The surface that the binder covered on its target, a DUF721 domain-containing protein from Candidatus Magasanikbacteria, was largely helical. It presented a stretch of methionine, leucine, valine and alanine side chains near the N-terminus, bordered by glutamates. A 92-residue minibinder lay against it with two helices.

Target sequence: MNSMLDILNSRQNQSALVRGVTAAMIVTAANEILLKRFGKEILEHASAAYVRNETLCIACLSSIAAQEIKLIEQNFLDELNREIPRANLKKIRYLS

Starting binder: SKEQAFRQLKYYAKGFIIYLYYLINNVNMSRKELKKLLKAAEEQFELIKMASEEFIEEYKGDPLAEEMEKKLKKFKKDFKEWKKKIKKLIAQ

Modelled complex:
């Protein structure tokens, strides 16, 4: 018997609504991970904005913030993909 | 793990509400499309609610289950408020 959480995580439920909700989950989790790893001050200079084509787009107001996140990019993606089983993110794009 | 399941349910609930408000605030939808959204949203809401209830029962007594109870109350309230808004739009 599958748990309800396993049903929510299932790739078989791929409606347009579920895809949109998943994108919102990813952005929410990404901003929480930014806060956790870098402290609240990072959010004055960077925030996860949206997901497109398996790419997380982070809006950066400073090149220093982008460079700091880039240093741990793979660890950031690994954590995010672990937290959101449906995410399957491949890369981060830094927007200025 | 218990902690991972808790975080996943939290993200589902937050993401669901955020996306529902995004849709009615930013996407021009016909009355027919709004009715379809309401029905789909009610179905998805039920799944998230059931998953949260299953977590609460499985970990009954644990502080995370108590925290999930509080989050589920807010989730139900937020969805109820969203439903009022979309029904108003349908009635226009």
């Amino acid at each position: 018997m599958n748990s309800m959480l396993d049903i929510l995580n299932s790739r078989q439920n791929q409606s347009a609504l579920v895809r949109g909700v998943t994108a919102a989950m990813i952005v929410t989790a990404a901003n929480e991970i930014l806060l956790k790893r870098f402290g609240k001050e990072i959010l004055e200079h960077a925030s996860a904005a949206y997901v497109r084509n398996e790419t997380l787009c982070i809006a950066c107001l400073s090149s220093i913030a982008a460079q700091e996140i880039k240093l741990i990019e793979q660890n950031f993606l690994d954590e995010l993909n672990r937290e959101i089983p449906r995410a399957n993110l491949k890369k981060i794009r830094y927007l200025s | 793990s218990k902690e991972q399941a808790f975080r996943q349910l939290k993200y589902y609930a937050k993401g669901f509400i955020i996306y529902l408000y995004y849709l009615i605030n930013n996407v021009n939808m016909s009355r027919k499309e709004l009715k379809k959204l309401l029905k789909a949203a009610e179905e998805q809401f039920e799944l998230i609610k059931m998953a949260s209830e299953e977590f609460i029962e499985e970990y009954k007594g644990d502080p995370l289950a108590e925290e999930m109870e509080k989050k589920l109350k807010k989730f139900k309230k937020d969805f109820k408020e969203w439903k009022k808004k979309i029904k108003k739009l349908i009635a226009q």

All structures and effects on binding were computed rather than measured. Each mutant was built from the baseline, the best design up to that point, and compared with it.

## Mutant 1: positions 12 and 48

The Y12->K, I48->L mutant showed a large loss in predicted affinity. On the binder's first helix, Y12 had rested against target L5, L8 and M25 and hydrogen-bonded to L8 and N9, while I48, on the second, had touched target L8. The mutant could not be placed reliably. A charged lysine plausibly suited these nonpolar neighbours poorly, but the two mutations were not separated.

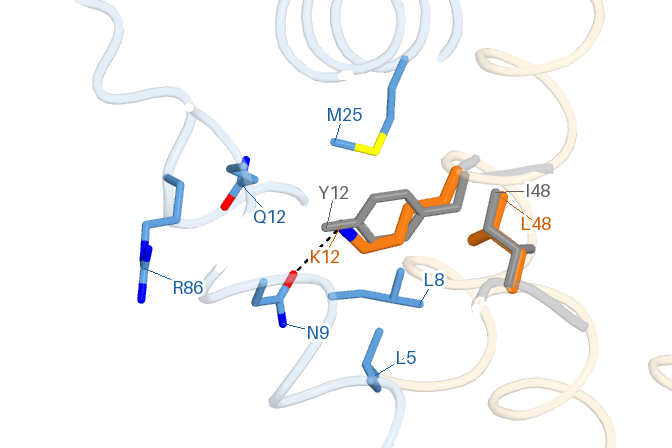
Y12->K and I48->L near target L5, L8, N9 and M25, with old side chains gray, new ones orange and target residues blue. Each close-up shows one of several predicted models, with close polar atoms joined by dashes; the text goes by what most predictions agree on, which may be fewer bonds.

## Mutant 2: positions 7 and 9

In the R7->Y, L9->I mutant, modelled binding was about as strong as in the baseline, which was retained. Both sites lay on the first helix. Tyrosine replaced a salt bridge to target E83 with packing, and isoleucine preserved the contact with target L5. Binder Q44 also gained contacts with target N13 and V18, so gains may have offset losses.

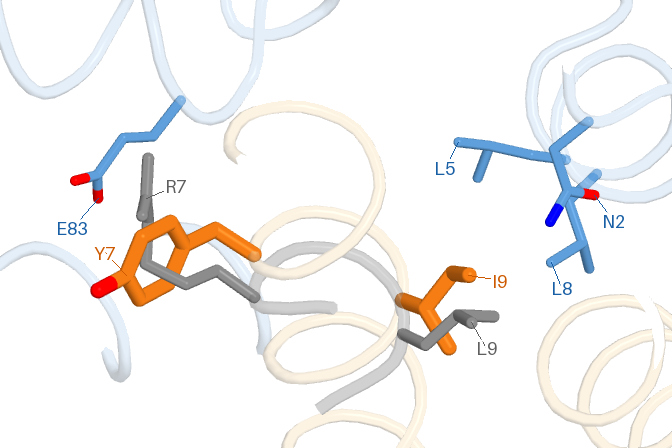
R7->Y and L9->I with target L5, L8 and E83.

## Mutant 3: positions 11 and 51

After Y11->I and A51->I, predicted binding deteriorated sharply. Binder Y11 had spanned target M25, A29, E32 and I84, hydrogen-bonding to E32, and binder A51 had sat against target M4. No dependable arrangement emerged for the mutant. Branched, nonpolar isoleucine may have lacked reach and polarity at the first site, or been too bulky at the second.

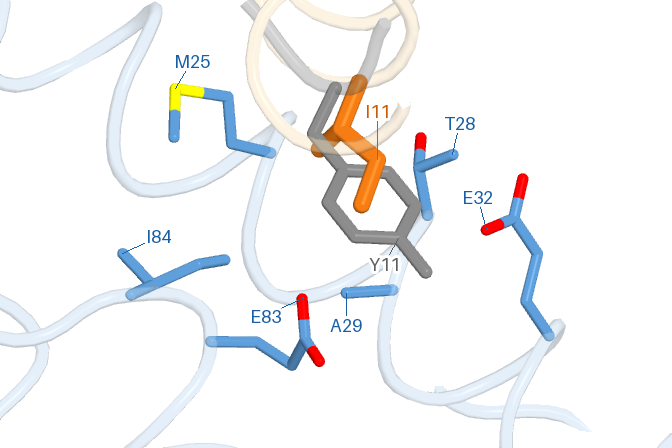
Y11->I with target M25, A29, E32 and I84.

## Mutant 4: positions 40 and 44

With A40->K and Q44->M, computed affinity rose, and both mutations entered the baseline. On the second helix, Q44 had only grazed the target, whereas methionine settled against target L17 and V21. Position 40 stayed in marginal contact with target L17. A flexible, nonpolar side chain meeting a hydrophobic patch was the likelier explanation, although neither mutation was tested alone.

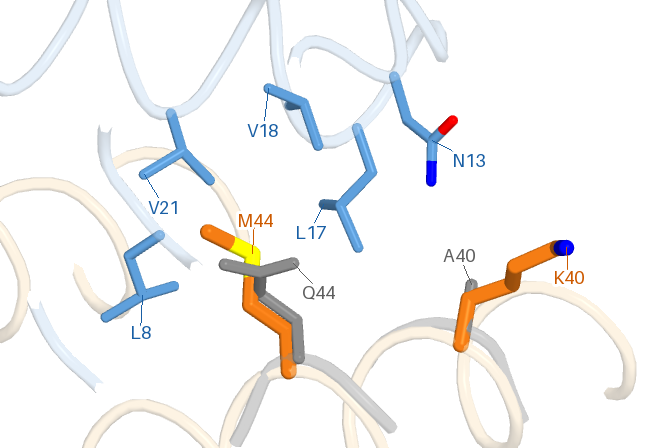
A40->K and Q44->M with target L17, V18 and V21.

## Mutant 5: position 11

Under Y11->R, predicted affinity held steady, and the baseline kept its tyrosine. Arginine gave up packing against target M25, T28 and I84, still touched A29, and formed salt bridges with target E32 and E83. Among other losses, binder K10 no longer paired with target E32. Charge pairing at this acidic edge apparently made up for the missing ring.

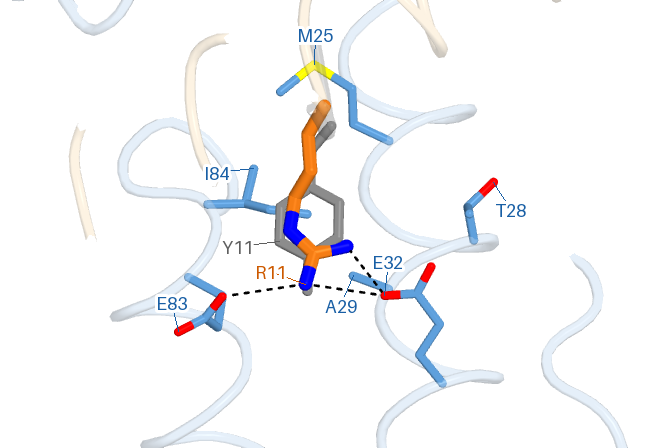
Y11->R with target M25, A29, E32 and E83.

## Mutant 6: position 51

The modelled interface of A51->Q was likely worse than that of the baseline. Alanine had fitted against target M4 and L5, its backbone hydrogen-bonded to target N2; glutamine kept only M4. Binder Q8 and L9 also lost their hold on target L5. Although new contacts formed elsewhere, the longer, polar side chain seemed to disturb a close fit.

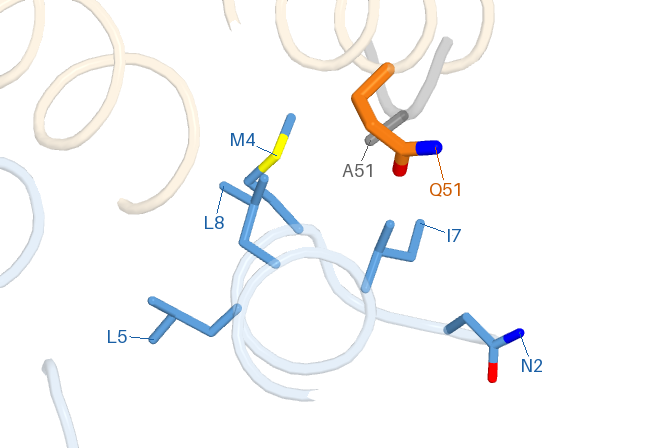
A51->Q with target N2, M4 and L5.

## Mutant 7: positions 12 and 19

The Y12->F, Y19->H mutant registered a loss in computed affinity. Phenylalanine preserved the packing at position 12 but, lacking a hydroxyl, made no hydrogen bonds to target N9 or the backbone of target L8. Farther along the first helix, histidine kept target G20 and V21 but no longer reached L17. This pair alone could not show which loss mattered.

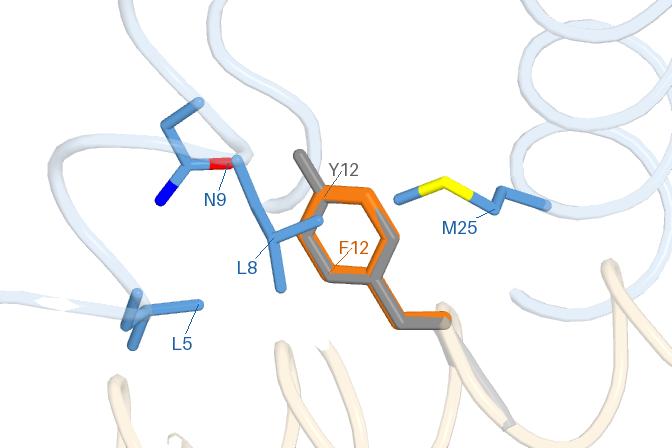
Y12->F with target L5, L8, N9 and M25.

## Mutant 8: positions 51 and 54

In the A51->M, E54->D mutant, predicted binding was far weaker than in the baseline. Methionine touched target M4 and L8 but lost N2 and L5. Binder E54 had hydrogen-bonded to target S3 and M4, whereas the shorter aspartate found no lasting partner. The binder shifted on the target, perhaps because of added bulk at 51, reduced reach at 54, or both.

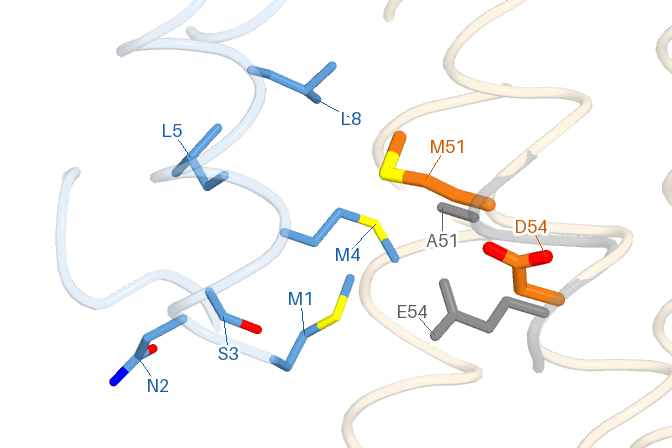
A51->M and E54->D with target N2, S3, M4 and L5.

## Mutant 9: positions 12 and 54

Modelled binding after Y12->L and E54->N remained comparable, and neither mutation was kept. Leucine packed against target L8 and M25 without tyrosine's hydrogen bonds, and asparagine made no stable contact in place of glutamate's. Binder Q8 exchanged its hydrogen bond to target N9 for one to the backbone of target E83. The contacts did not readily explain why so much could be lost at so little cost.

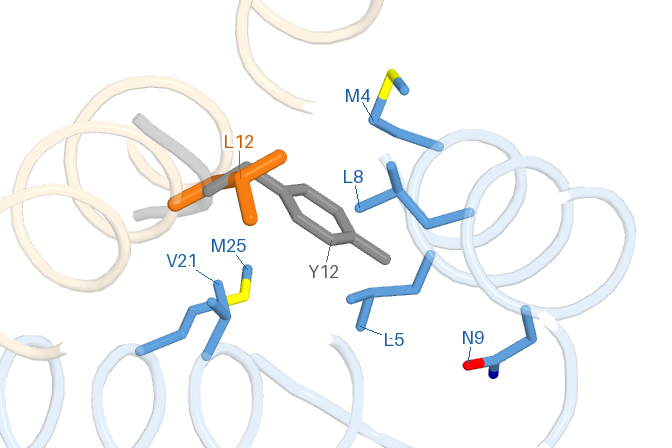
Y12->L with target L5, L8, N9 and M25.

## Mutant 10: positions 8 and 19

With Q8->E and Y19->F, expected affinity fell steeply. Yet glutamate still met target L5 and N9, and phenylalanine still covered target L17, G20 and V21. Only the contact between binder I18 and target A24 disappeared, too little to explain the result. A new negative charge near target E83 was one possible cause.

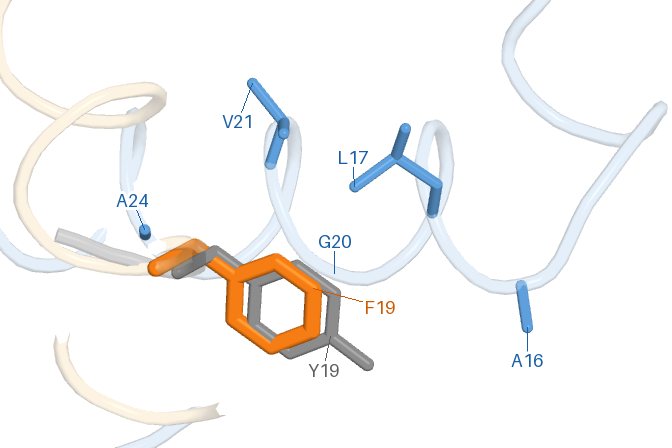
Y19->F with target L17, G20, V21 and A24.

## Mutant 11: position 4

Under Q4->L, predicted affinity went up, and the leucine joined K40 and M44 in the baseline. In the preceding baseline, this glutamine near the start of the first helix had no persistent partner. Leucine lay against target E83, which also gained packing from binder Y11 and a backbone hydrogen bond from binder Q8, while losing packing from binder R7. Leucine probably exploited the nonpolar stem that even a glutamate offers.

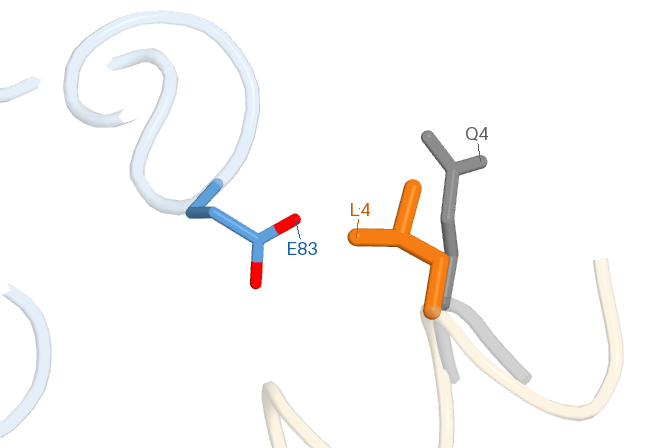
Q4->L with target E83.

## Mutant 12: position 19

For Y19->H, the computed interface was likely on a par with the baseline, which stayed unchanged. The smaller ring again kept target G20 and V21 and released L17. That contact thus appeared dispensable, pointing to Y12->F as the probable burden in mutant 7.

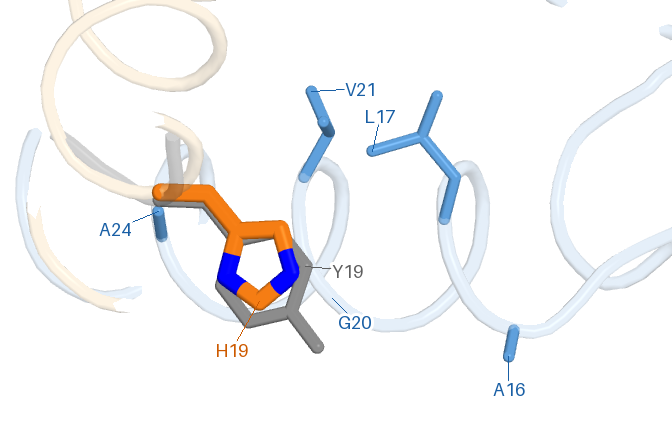
Y19->H with target L17, G20 and V21.

## Mutant 13: position 15

The G15->L mutant gave a large loss in modelled affinity. This first-helix glycine had made only glancing contact with target V21, A24 and M25, and with leucine no trustworthy complex was obtained. The helices probably approached too closely here to admit a large side chain, however hydrophobic.

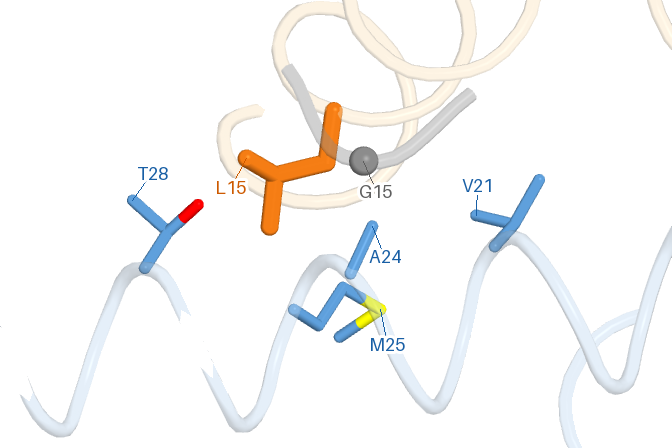
G15->L with target V21, A24, M25 and T28.

## Mutant 14: positions 11 and 58

In the Y11->F, E58->A mutant, binding was predicted to be much weaker than in the baseline. Phenylalanine retained most of the ring's packing but lost the hydrogen bond to target E83, a residue that binder L4 and Q8 also released. On the second helix, alanine gave up the packing and hydrogen bond that E58 had made with target M1. Either loss could have been responsible.

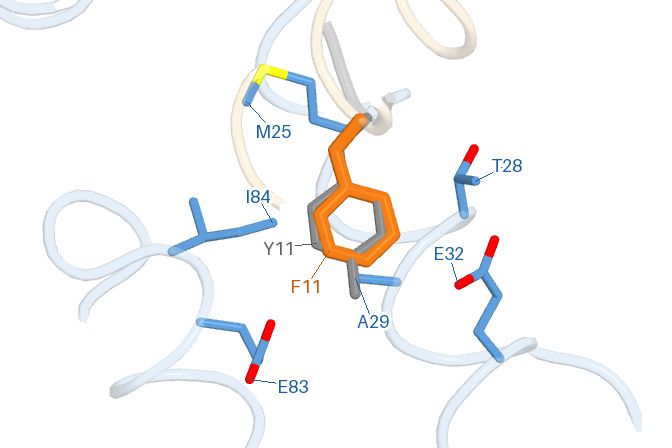
Y11->F with target M25, E32, E83 and I84.

## Mutant 15: position 41

After A41->H, computed binding deteriorated severely. Alanine, on the second helix, had only brushed target L17, whereas histidine packed against it. The contacts did not account for the decline, though a bulky, polar ring may have been costly to accommodate there.

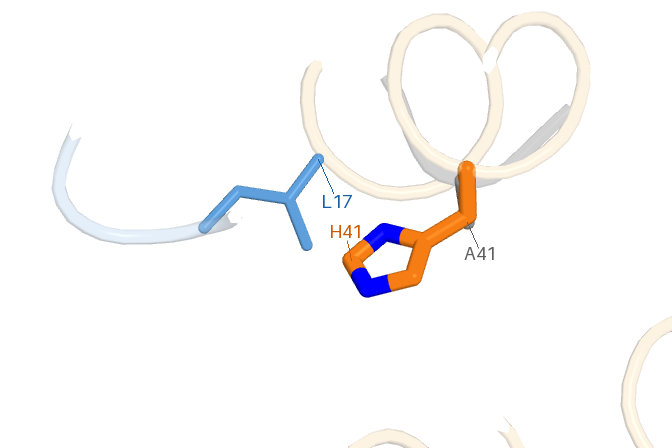
A41->H with target L17.

## Mutant 16: position 12

With Y12->F alone, predicted affinity fell far below the baseline. The ring still packed against target L5, L8 and M25, but the hydrogen bonds to target L8 and N9 were gone. Because leucine had been tolerated in mutant 9, alongside E54->N, those bonds were not always required. An aromatic ring reaching as far as target N9 may have needed a hydroxyl to satisfy the polar groups it covered.

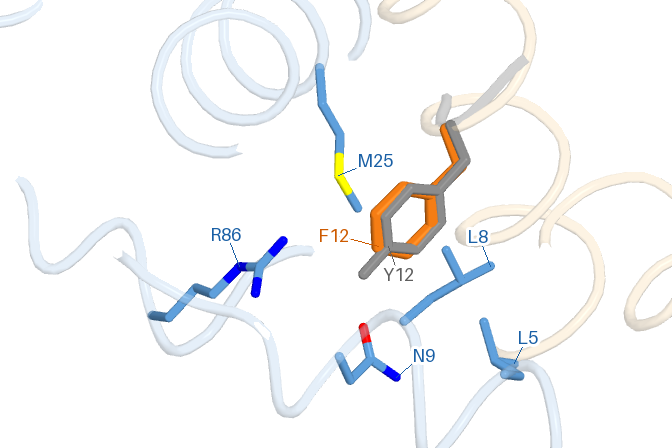
Y12->F with target L5, L8, N9 and M25.

## Mutant 17: position 19

Under Y19->W, modelled affinity held steady, and the mutation was not adopted. Like histidine, tryptophan rested on target G20 and V21 without tyrosine's contact with target L17. The site appeared to accept rings of quite different sizes.

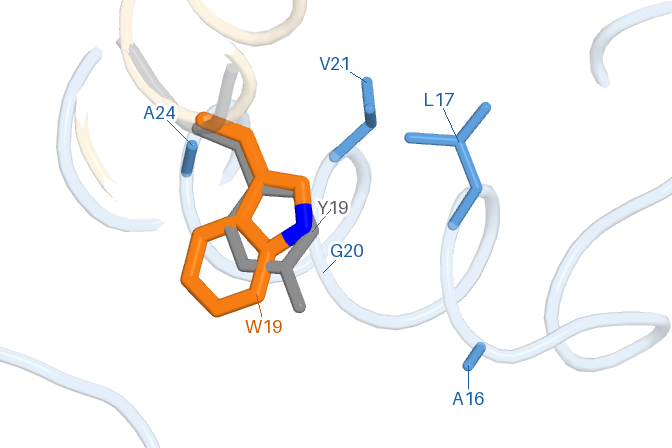
Y19->W with target L17, G20 and V21.

## The design and its target

The best design carried Q4->L, A40->K and Q44->M. It was predicted to bind far better than the starting binder, with a confidently modelled interface.

Final binder: SKELAFRQLKYYAKGFIIYLYYLINNVNMSRKELKKLLKKAEEMFELIKMASEEFIEEYKGDPLAEEMEKKLKKFKKDFKEWKKKIKKLIAQ

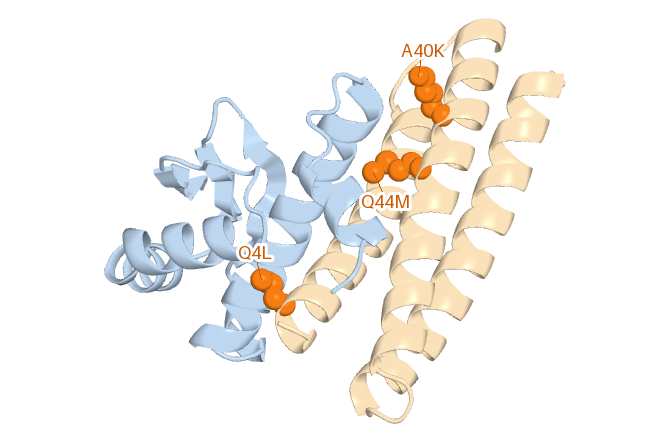
The whole final complex, with the target pale blue, the binder pale orange and the side chains that differ from the start as orange spheres.

The predictions favored a nonpolar centre with polar edges. In the centre, binder Y12 covered target L5, L8 and M25 while hydrogen-bonding to target N9, and M44, introduced together with K40, covered target L17, V18 and V21. Binder position 19 accepted tyrosine, histidine or tryptophan, all rings bearing a polar group. At the acidic edge formed by target E32 and E83, the models preferred leucine to glutamine at binder position 4 and accepted tyrosine or arginine, both long hydrogen-bond donors, at 11, while binder R7, K10 and K14 supplied salt bridges. Binder E54 and E58 held the target's N-terminus, though their separate contributions were not established.

The predictions disfavored added bulk at binder G15, A41 and A51, where small residues fared best, and phenylalanine in place of Y12. Lysine at binder position 12, glutamate at 8, and isoleucine or phenylalanine at 11 were also suspect, but each had been tried only alongside a second mutation.